The target was a hemerythrin-like domain-containing protein from Desulfuromonadaceae.

Target sequence: MSLMYWTPEIAVGVERIDNEHKAMIERVNRLVVAIEEGREEEEIRSLFIFLRDYTQNHFAAEEELMSSIRYPEMDSHIAEHREFRANLDRFEKEIGTEEMTIELRGRFDELIINWLFDHICQRDRALGKFLGA

Starting nanobody (VHH), numbered sequentially along the chain: QVQLVETGGGLVQAGGSLRLSCAASGNPSSFNGMGWFRQAPGKQRELVAAITNDGSTNYADSVKGRFTISRDNTKGSVYLQMNSLKPEDTAVYYCAAFWSYGGILFIEYWGRGTQVTVSS

Computed backbone of the complex, before any changes:
Amino acid sequence: MSLMYWTPEIAVGVERIDNEHKAMIERVNRLVVAIEEGREEEEIRSLFIFLRDYTQNHFAAEEELMSSIRYPEMDSHIAEHREFRANLDRFEKEIGTEEMTIELRGRFDELIINWLFDHICQRDRALGKFLGA
Amino acid sequence: QVQLVETGGGLVQAGGSLRLSCAASGNPSSFNGMGWFRQAPGKQRELVAAITNDGSTNYADSVKGRFTISRDNTKGSVYLQMNSLKPEDTAVYYCAAFWSYGGILFIEYWGRGTQVTVSS
């Protein structure tokens, strides 16, 4: 898995939200480095702690913002937040083995990492464009 | 396998200019852009400038208006023109080849880096 870097192209334009996106990308990059160094179990557990706070605080802030501006795509955006929380809960139950298998890593990449990337690059970016209109 | 070779680093006085060059060799089949990152002592590696195959560019706010990235399609090279250099620009500069998707850069290859030092 490649290291990822935030660019101004995906800025939402709200300082809190943009900083939280940068922090998420940095935490995913820590996991990529840990995998290369054979420390992925510790970093995955740390990442899940971070993601639990992230889904509570970051999604809540976005949902409050969308409500306050009557964002037309709010319902579909919230539905994606619910989907991610369900996937996070499911995957967290699967974490508990002592080994990070190739299969488990592949599911983590698909269900967690790729989802976060797509959500930020598509849904949150669309919110940012709406705010700048 | 792709190798990235940086040239053009060195010592320069504040207010001066440098031009970095990066040549890609090997089999560059899995990336759609090239760019420059830098790392100062004790800091994380950060984006400086990126250019995708379609000519789109991204710049860090700290260098916007002073640095210009360009690409020579005939040579497969990328360049960074650095003007109005400041001591804060002192860092190791790394060439990178990446896949740009949705405005996030996925780095596939790194160069070895070239030192840029800006003195007062």

All structures and outcomes described here were predicted computationally, and none was measured.

## Design 1: Y59→L/I104→V

In the starting binder, the first incumbent, Y59 of CDR2 grazed target P8, and I104 of CDR3 rested against target M4, I10, F117 and C121. With Y59→L/I104→V, the binder was predicted to bind less tightly, and the edits were dropped. L59 remained peripheral, while V104 no longer reached I10. Valine, one carbon smaller, may have filled this hydrophobic patch less well, although neither edit was tested alone.

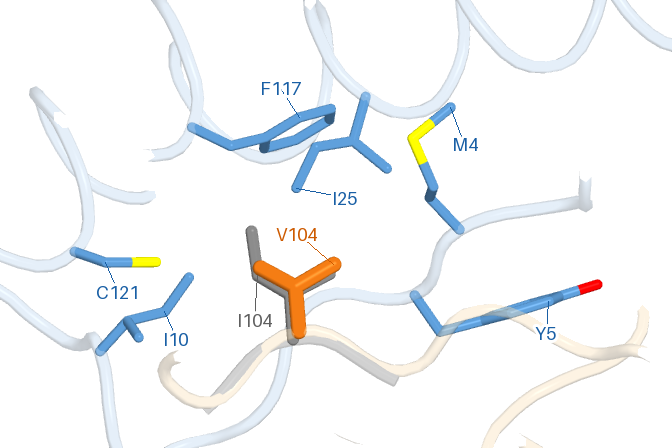
I104→V near target M4, I10, F117 and C121, with the old side chain in gray, the new one in orange and target residues in blue. Here and below, any dashes link polar atoms that lie close in one sampled model; only those that persist from model to model count as bonds in the text.

## Design 2: G103→T

Binder G103, in CDR3, formed a hydrogen bond through its backbone to target T7. The modeling suggested that G103→T greatly loosened binding relative to the incumbent, which was retained. The variant could not be placed reliably on the target. Glycine takes little room and permits backbone angles that β-branched threonine disfavors, and either property may have mattered.

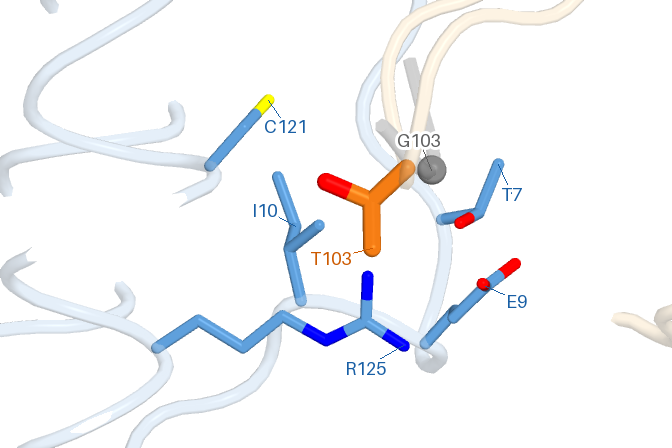
G103→T superimposed on the incumbent's pose, beside target T7, E9, I10, C121 and R125.

## Design 3: Y101→E

The ring of binder Y101, in CDR3, lay against target F117. The predicted consequence of Y101→E was strengthened binding, and this design became the incumbent. E101 made only marginal contact with F117, so the contacts did not explain the gain. The aromatic ring was apparently dispensable here.

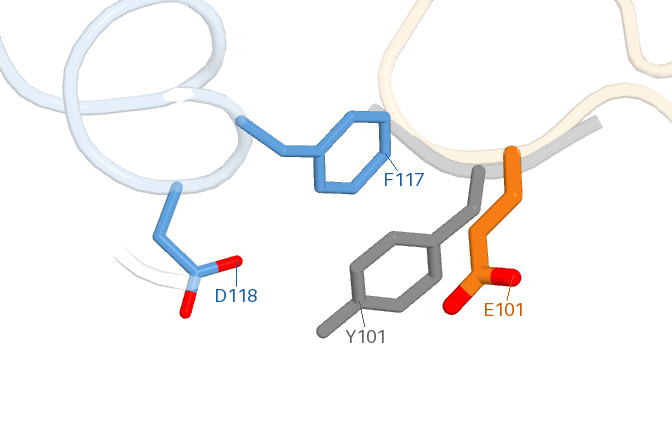
Y101→E with target F117 and D118.

## Design 4: G103→T/L105→F

Binder G103 hydrogen-bonded to target T7, while L105, also in CDR3, leaned on T7 and paired its backbone with that of target Y5. With G103→T/L105→F, the binder was expected to bind far less tightly, and both edits were discarded. No dependable pose emerged. G103→T had been similarly damaging alone and could have sufficed, leaving the part played by F105 unresolved.

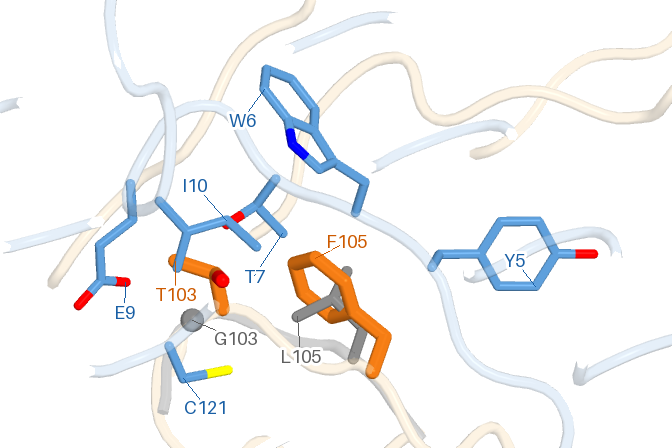
G103→T/L105→F overlaid on the incumbent's pose, near target Y5, W6, T7, E9, I10 and C121.

## Design 5: I107→P

Binder I107, in CDR3, shared a main-chain hydrogen bond with target L3 and contacted target Y5. The modeled complex suggested that I107→P left binding essentially unchanged, and the incumbent stayed. P107 still touched Y5, but the bond to L3 disappeared, as did one between binder E108 and target S2. Proline has no amide hydrogen to donate, but its rigidity may have offset these losses.

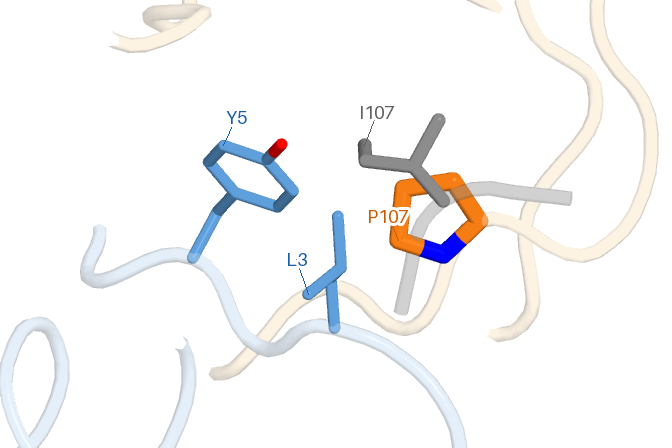
I107→P with target L3 and Y5.

## Design 6: N58→L

Binder N58, in CDR2, sat against target T7 and P8. The computed consequence of N58→L was weakened binding, so the incumbent was kept. L58 touched the same two residues. A polar amide had given way to a hydrocarbon of similar size, but the contacts did not reveal why that was costly in this background.

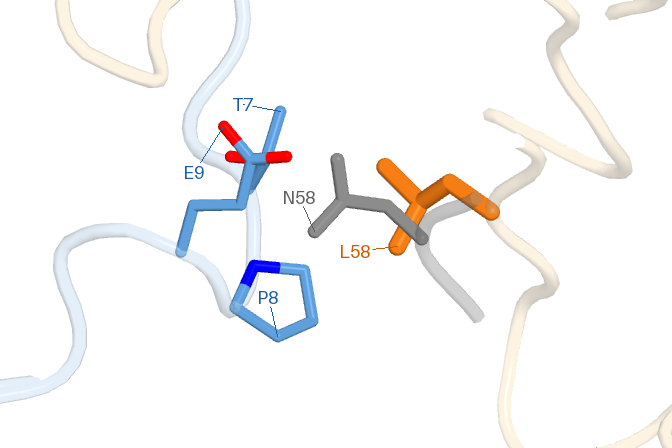
N58→L beside target T7, P8 and E9.

## Design 7: Y59→F/G103→Y

Binder Y59 lay at the edge of the interface by target P8, and G103 made its backbone bond to target T7. With Y59→F/G103→Y, the binder was predicted to bind much less tightly, and neither edit was adopted. Its position on the target was uncertain. A bulky ring in place of glycine seemed a likelier cause than the loss of a peripheral hydroxyl, though the two were not separated.

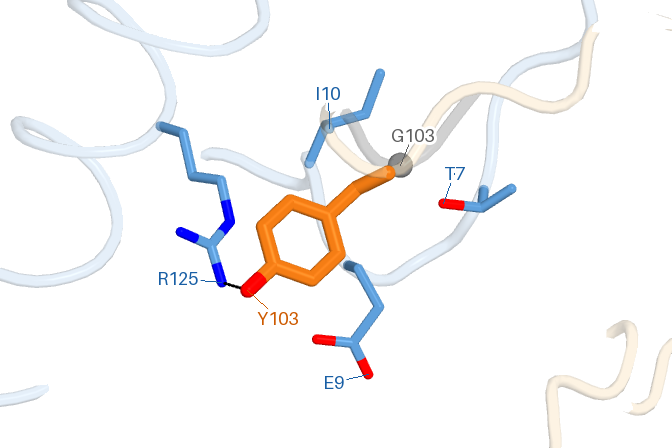
G103→Y with target T7, E9, I10 and R125.

## Design 8: L105→F

Binder L105 bonded to the backbone of target Y5 and made close contact with target T7. The modeled complex suggested that L105→F loosened binding sharply, and the incumbent stood. F105 retained both interactions, so no lost contact accounted for the decline. A larger, flat ring may have fitted poorly where the two backbones ran close together.

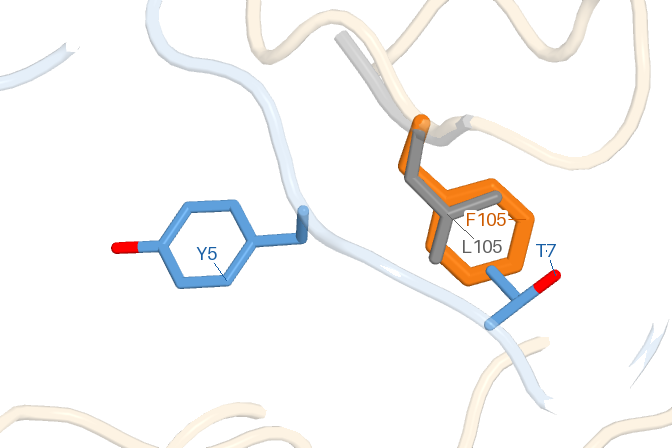
L105→F next to target Y5 and T7.

## Design 9: G103→Y/L105→Y

Binder G103 and L105 held target T7 and Y5, respectively, through backbone hydrogen bonds. The predicted consequence of G103→Y/L105→Y was greatly weakened binding, and the pair was rejected. The complex could not be modeled with confidence. The result was consistent with a low tolerance for added bulk at both positions, without showing which tyrosine mattered more.

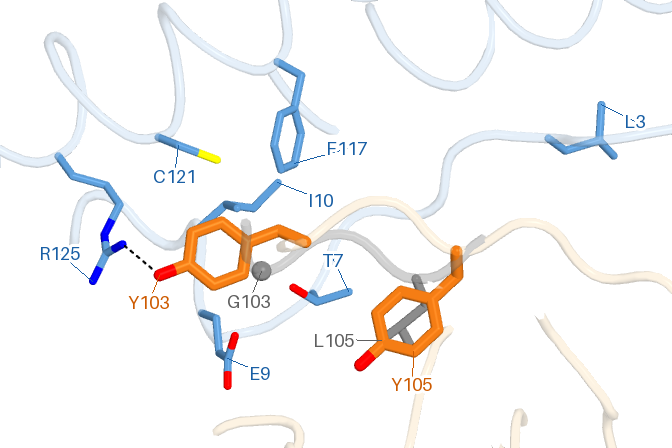
G103→Y/L105→Y among target L3, T7, E9, I10, F117, C121 and R125.

## Design 10: F106→L

Binder F106, in CDR3, nestled against target M4 and F117. With F106→L, the binder was computed to bind less tightly, and phenylalanine was retained. L106 still met M4 but had lost F117. The smaller aliphatic side chain probably could not replace the reach and surface of the ring.

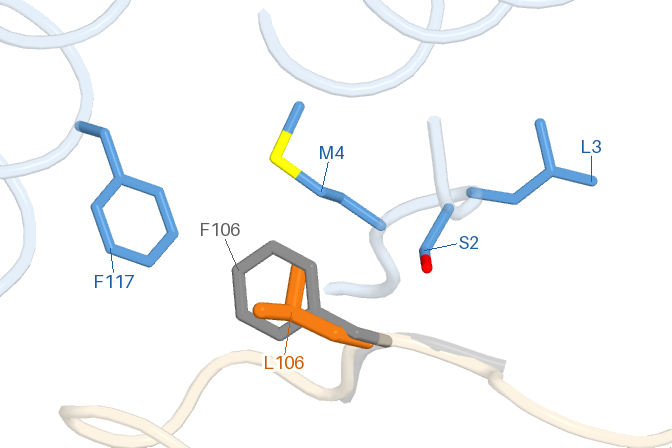
F106→L with target S2, L3, M4 and F117.

## Design 11: S100→L

Binder S100, in CDR3, had no persistent contact with the target. The modeled complex suggested that S100→L tightened binding, and the edit joined Y101→E in a new incumbent. L100 only brushed target T7 and E9. Elsewhere, binder G103 gained a main-chain bond with the backbone of T7 and binder L105 gained packing against target Y5, while binder E108 lost its bond to target S2. Leucine may therefore have acted indirectly, by settling the loop against the target.

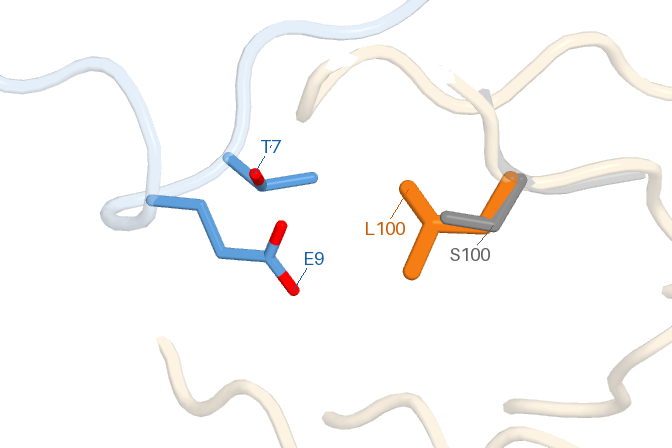
S100→L near target T7 and E9.

## Design 12: N58→L/I107→P

In this incumbent, binder N58 touched target P8 and E9 and hydrogen-bonded to E9. Binder I107 contacted target Y5 and bonded through its backbone to target S2 and L3. The predicted consequence of N58→L/I107→P was strengthened binding, and both edits were carried forward.

L58 lay against T7 and P8, and P107 kept only the Y5 contact. In the binder framework, R45 gained a backbone hydrogen bond to Y5 and L47 came into contact with it, while W110 lost it. The main-chain pairing of binder G103 with T7 and the contact of binder L105 with T7 also lapsed. Neither edit had helped alone before S100→L, so the gain may have reflected a reseating around Y5 that depended on their combination, on L100, or on both.

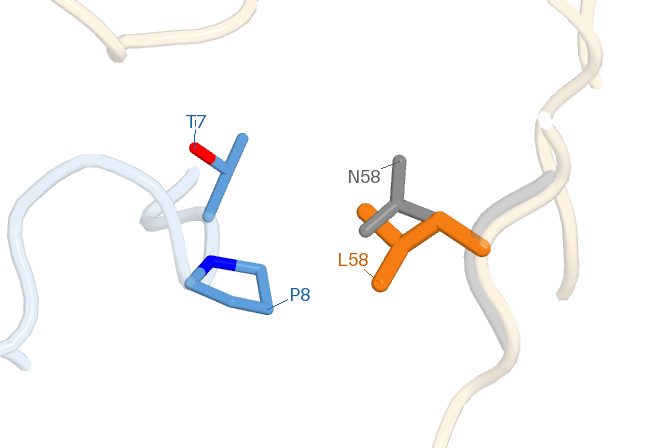
N58→L beside target T7 and P8, with the previous binder superimposed on the new pose.

## Design 13: G102→Q/L105→Y

Binder G102, in CDR3, lightly touched target I10, C121 and R125, while L105 both contacted target Y5 and bonded to its backbone. With G102→Q/L105→Y, the binder was expected to bind far less tightly, and the incumbent remained. No trustworthy binding geometry was obtained. Every design with an aromatic residue at 105 had fared similarly, although replacing G102 could also have strained or crowded the loop.

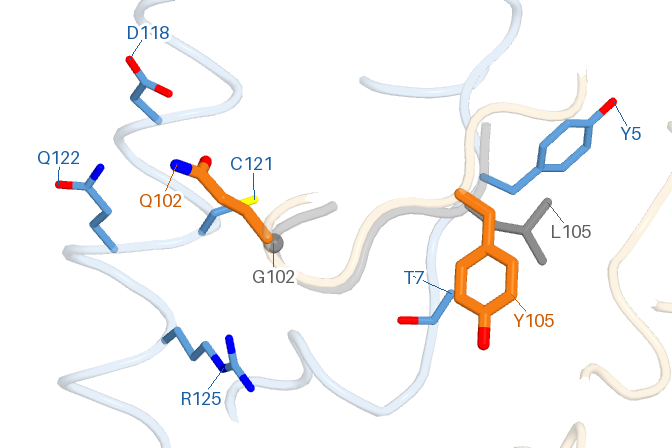
G102→Q/L105→Y with target Y5, T7, D118, C121, Q122 and R125.

## Design 14: P28→L

Binder P28, in CDR1, did not consistently touch the target. The modeled complex suggested that P28→L made no appreciable difference to binding, and it was not adopted. L28 also stayed out of the interface, which probably explained the tolerance. Binder P107 picked up a contact with target L3, without evident benefit.

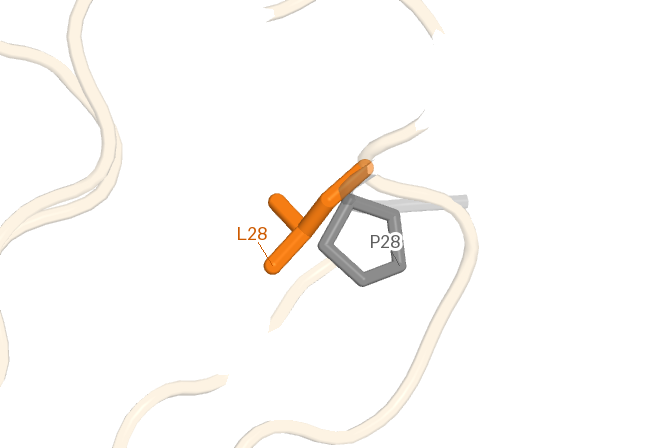
P28→L, with no target residue near enough to be drawn.

## Design 15: N32→D/E108→R

Neither binder N32, in CDR1, nor E108, in CDR3, had a stable target contact in the incumbent. The computed consequence of N32→D/E108→R was roughly preserved binding, and the incumbent was unchanged. Neither new side chain engaged the target. The edits shifted charge in opposite directions, and this design alone could not distinguish two neutral edits from compensating ones.

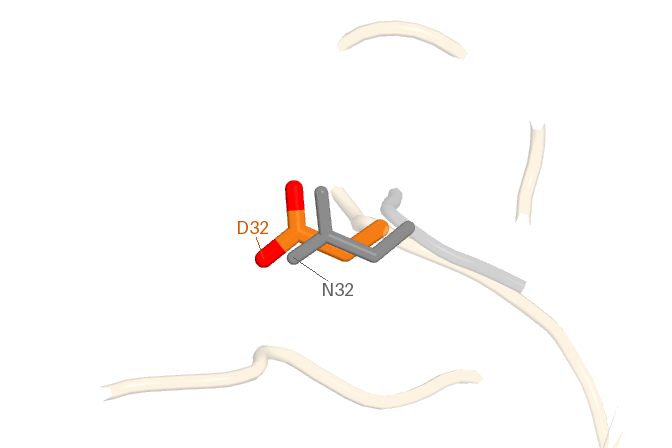
N32→D, with no target residue within drawing range.

## Design 16: E108→R

Binder E108, which lacked a lasting partner on the target, was next edited alone. With E108→R, the binder was predicted to bind less tightly, and glutamate was kept. R108 found no partner either, but binder R45 and L47 lost their interactions with target Y5. Binder L58 exchanged target P8 for E9, and binder L105 regained target T7. The charge reversal may have shifted the pose indirectly, though the contacts did not explain why it had been tolerated alongside D32.

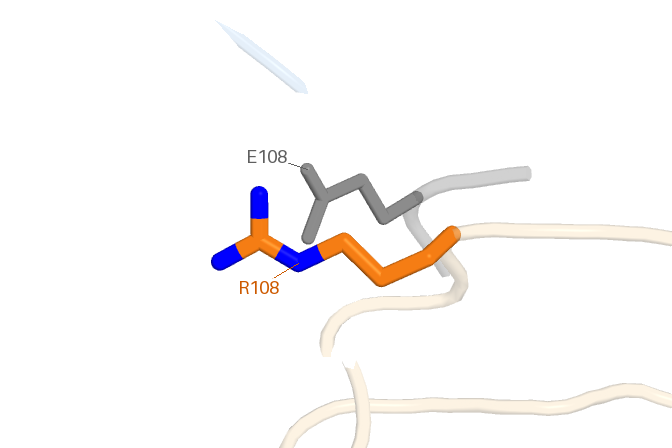
E108→R, with no target residue close enough to show.

## Design 17: N32→D

Binder N32 lay outside the interface. The modeled complex suggested that N32→D alone left binding about the same, and the incumbent was retained. D32 likewise made no sustained target contact. Because it brought no gain by itself, its apparent compensation for E108→R was probably not a simple sum of effects.

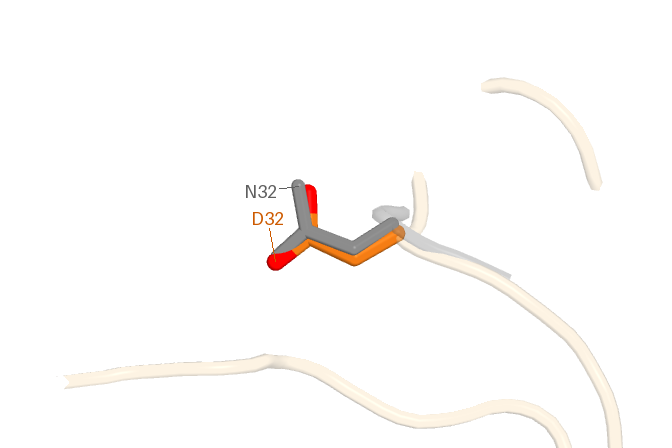
N32→D, with no target residue nearby to display.

## Overall best design and the target's preferences

Design 12 was the best overall, carrying N58→L/S100→L/Y101→E/I107→P.

Final sequence: QVQLVETGGGLVQAGGSLRLSCAASGNPSSFNGMGWFRQAPGKQRELVAAITNDGSTLYADSVKGRFTISRDNTKGSVYLQMNSLKPEDTAVYYCAAFWLEGGILFPEYWGRGTQVTVSS

It was predicted to bind far more tightly than the starting nanobody, with moderate confidence in the modeled interface.

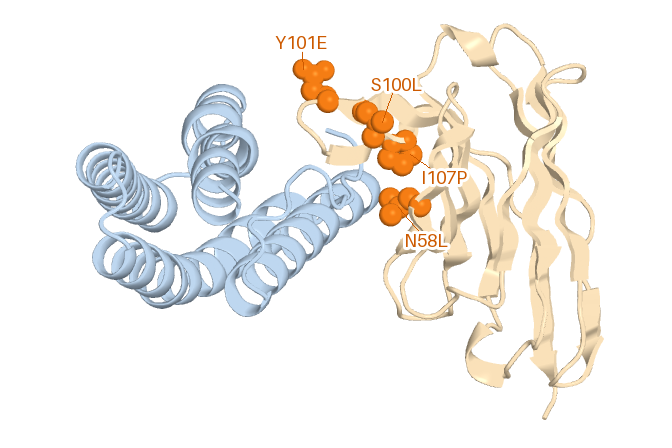
The final complex, with the target in pale blue, the binder in pale orange and side chains that differ from the start as orange spheres.

The predictions favored a binder that followed the target's N-terminal loop and surrounded target Y5. Binder F37, L47, L105 and P107 packed around that tyrosine, and the backbones of R45 and L105 hydrogen-bonded to it. Binder I104 covered the hydrophobic patch of target M4, F117 and C121, with binder F106 also on M4. Binder L58 met target T7 and P8, while framework Q44 bonded to the backbone of target E26 and rested against target R30.

Within CDR3, the predictions favored glycine at 103, bonded through its backbone to target T7, followed by isoleucine at 104, leucine at 105 and phenylalanine at 106, although the evidence for 104 came from a paired edit. At the rim, they preferred leucine at 100 and glutamate at 101, despite little direct contact. Leucine at 58 and proline at 107 helped only when introduced together, with L100 already present. The clearest things to avoid were larger residues at 103 and aromatic rings at 105, followed by a smaller side chain at 106 and an unaccompanied charge reversal at 108.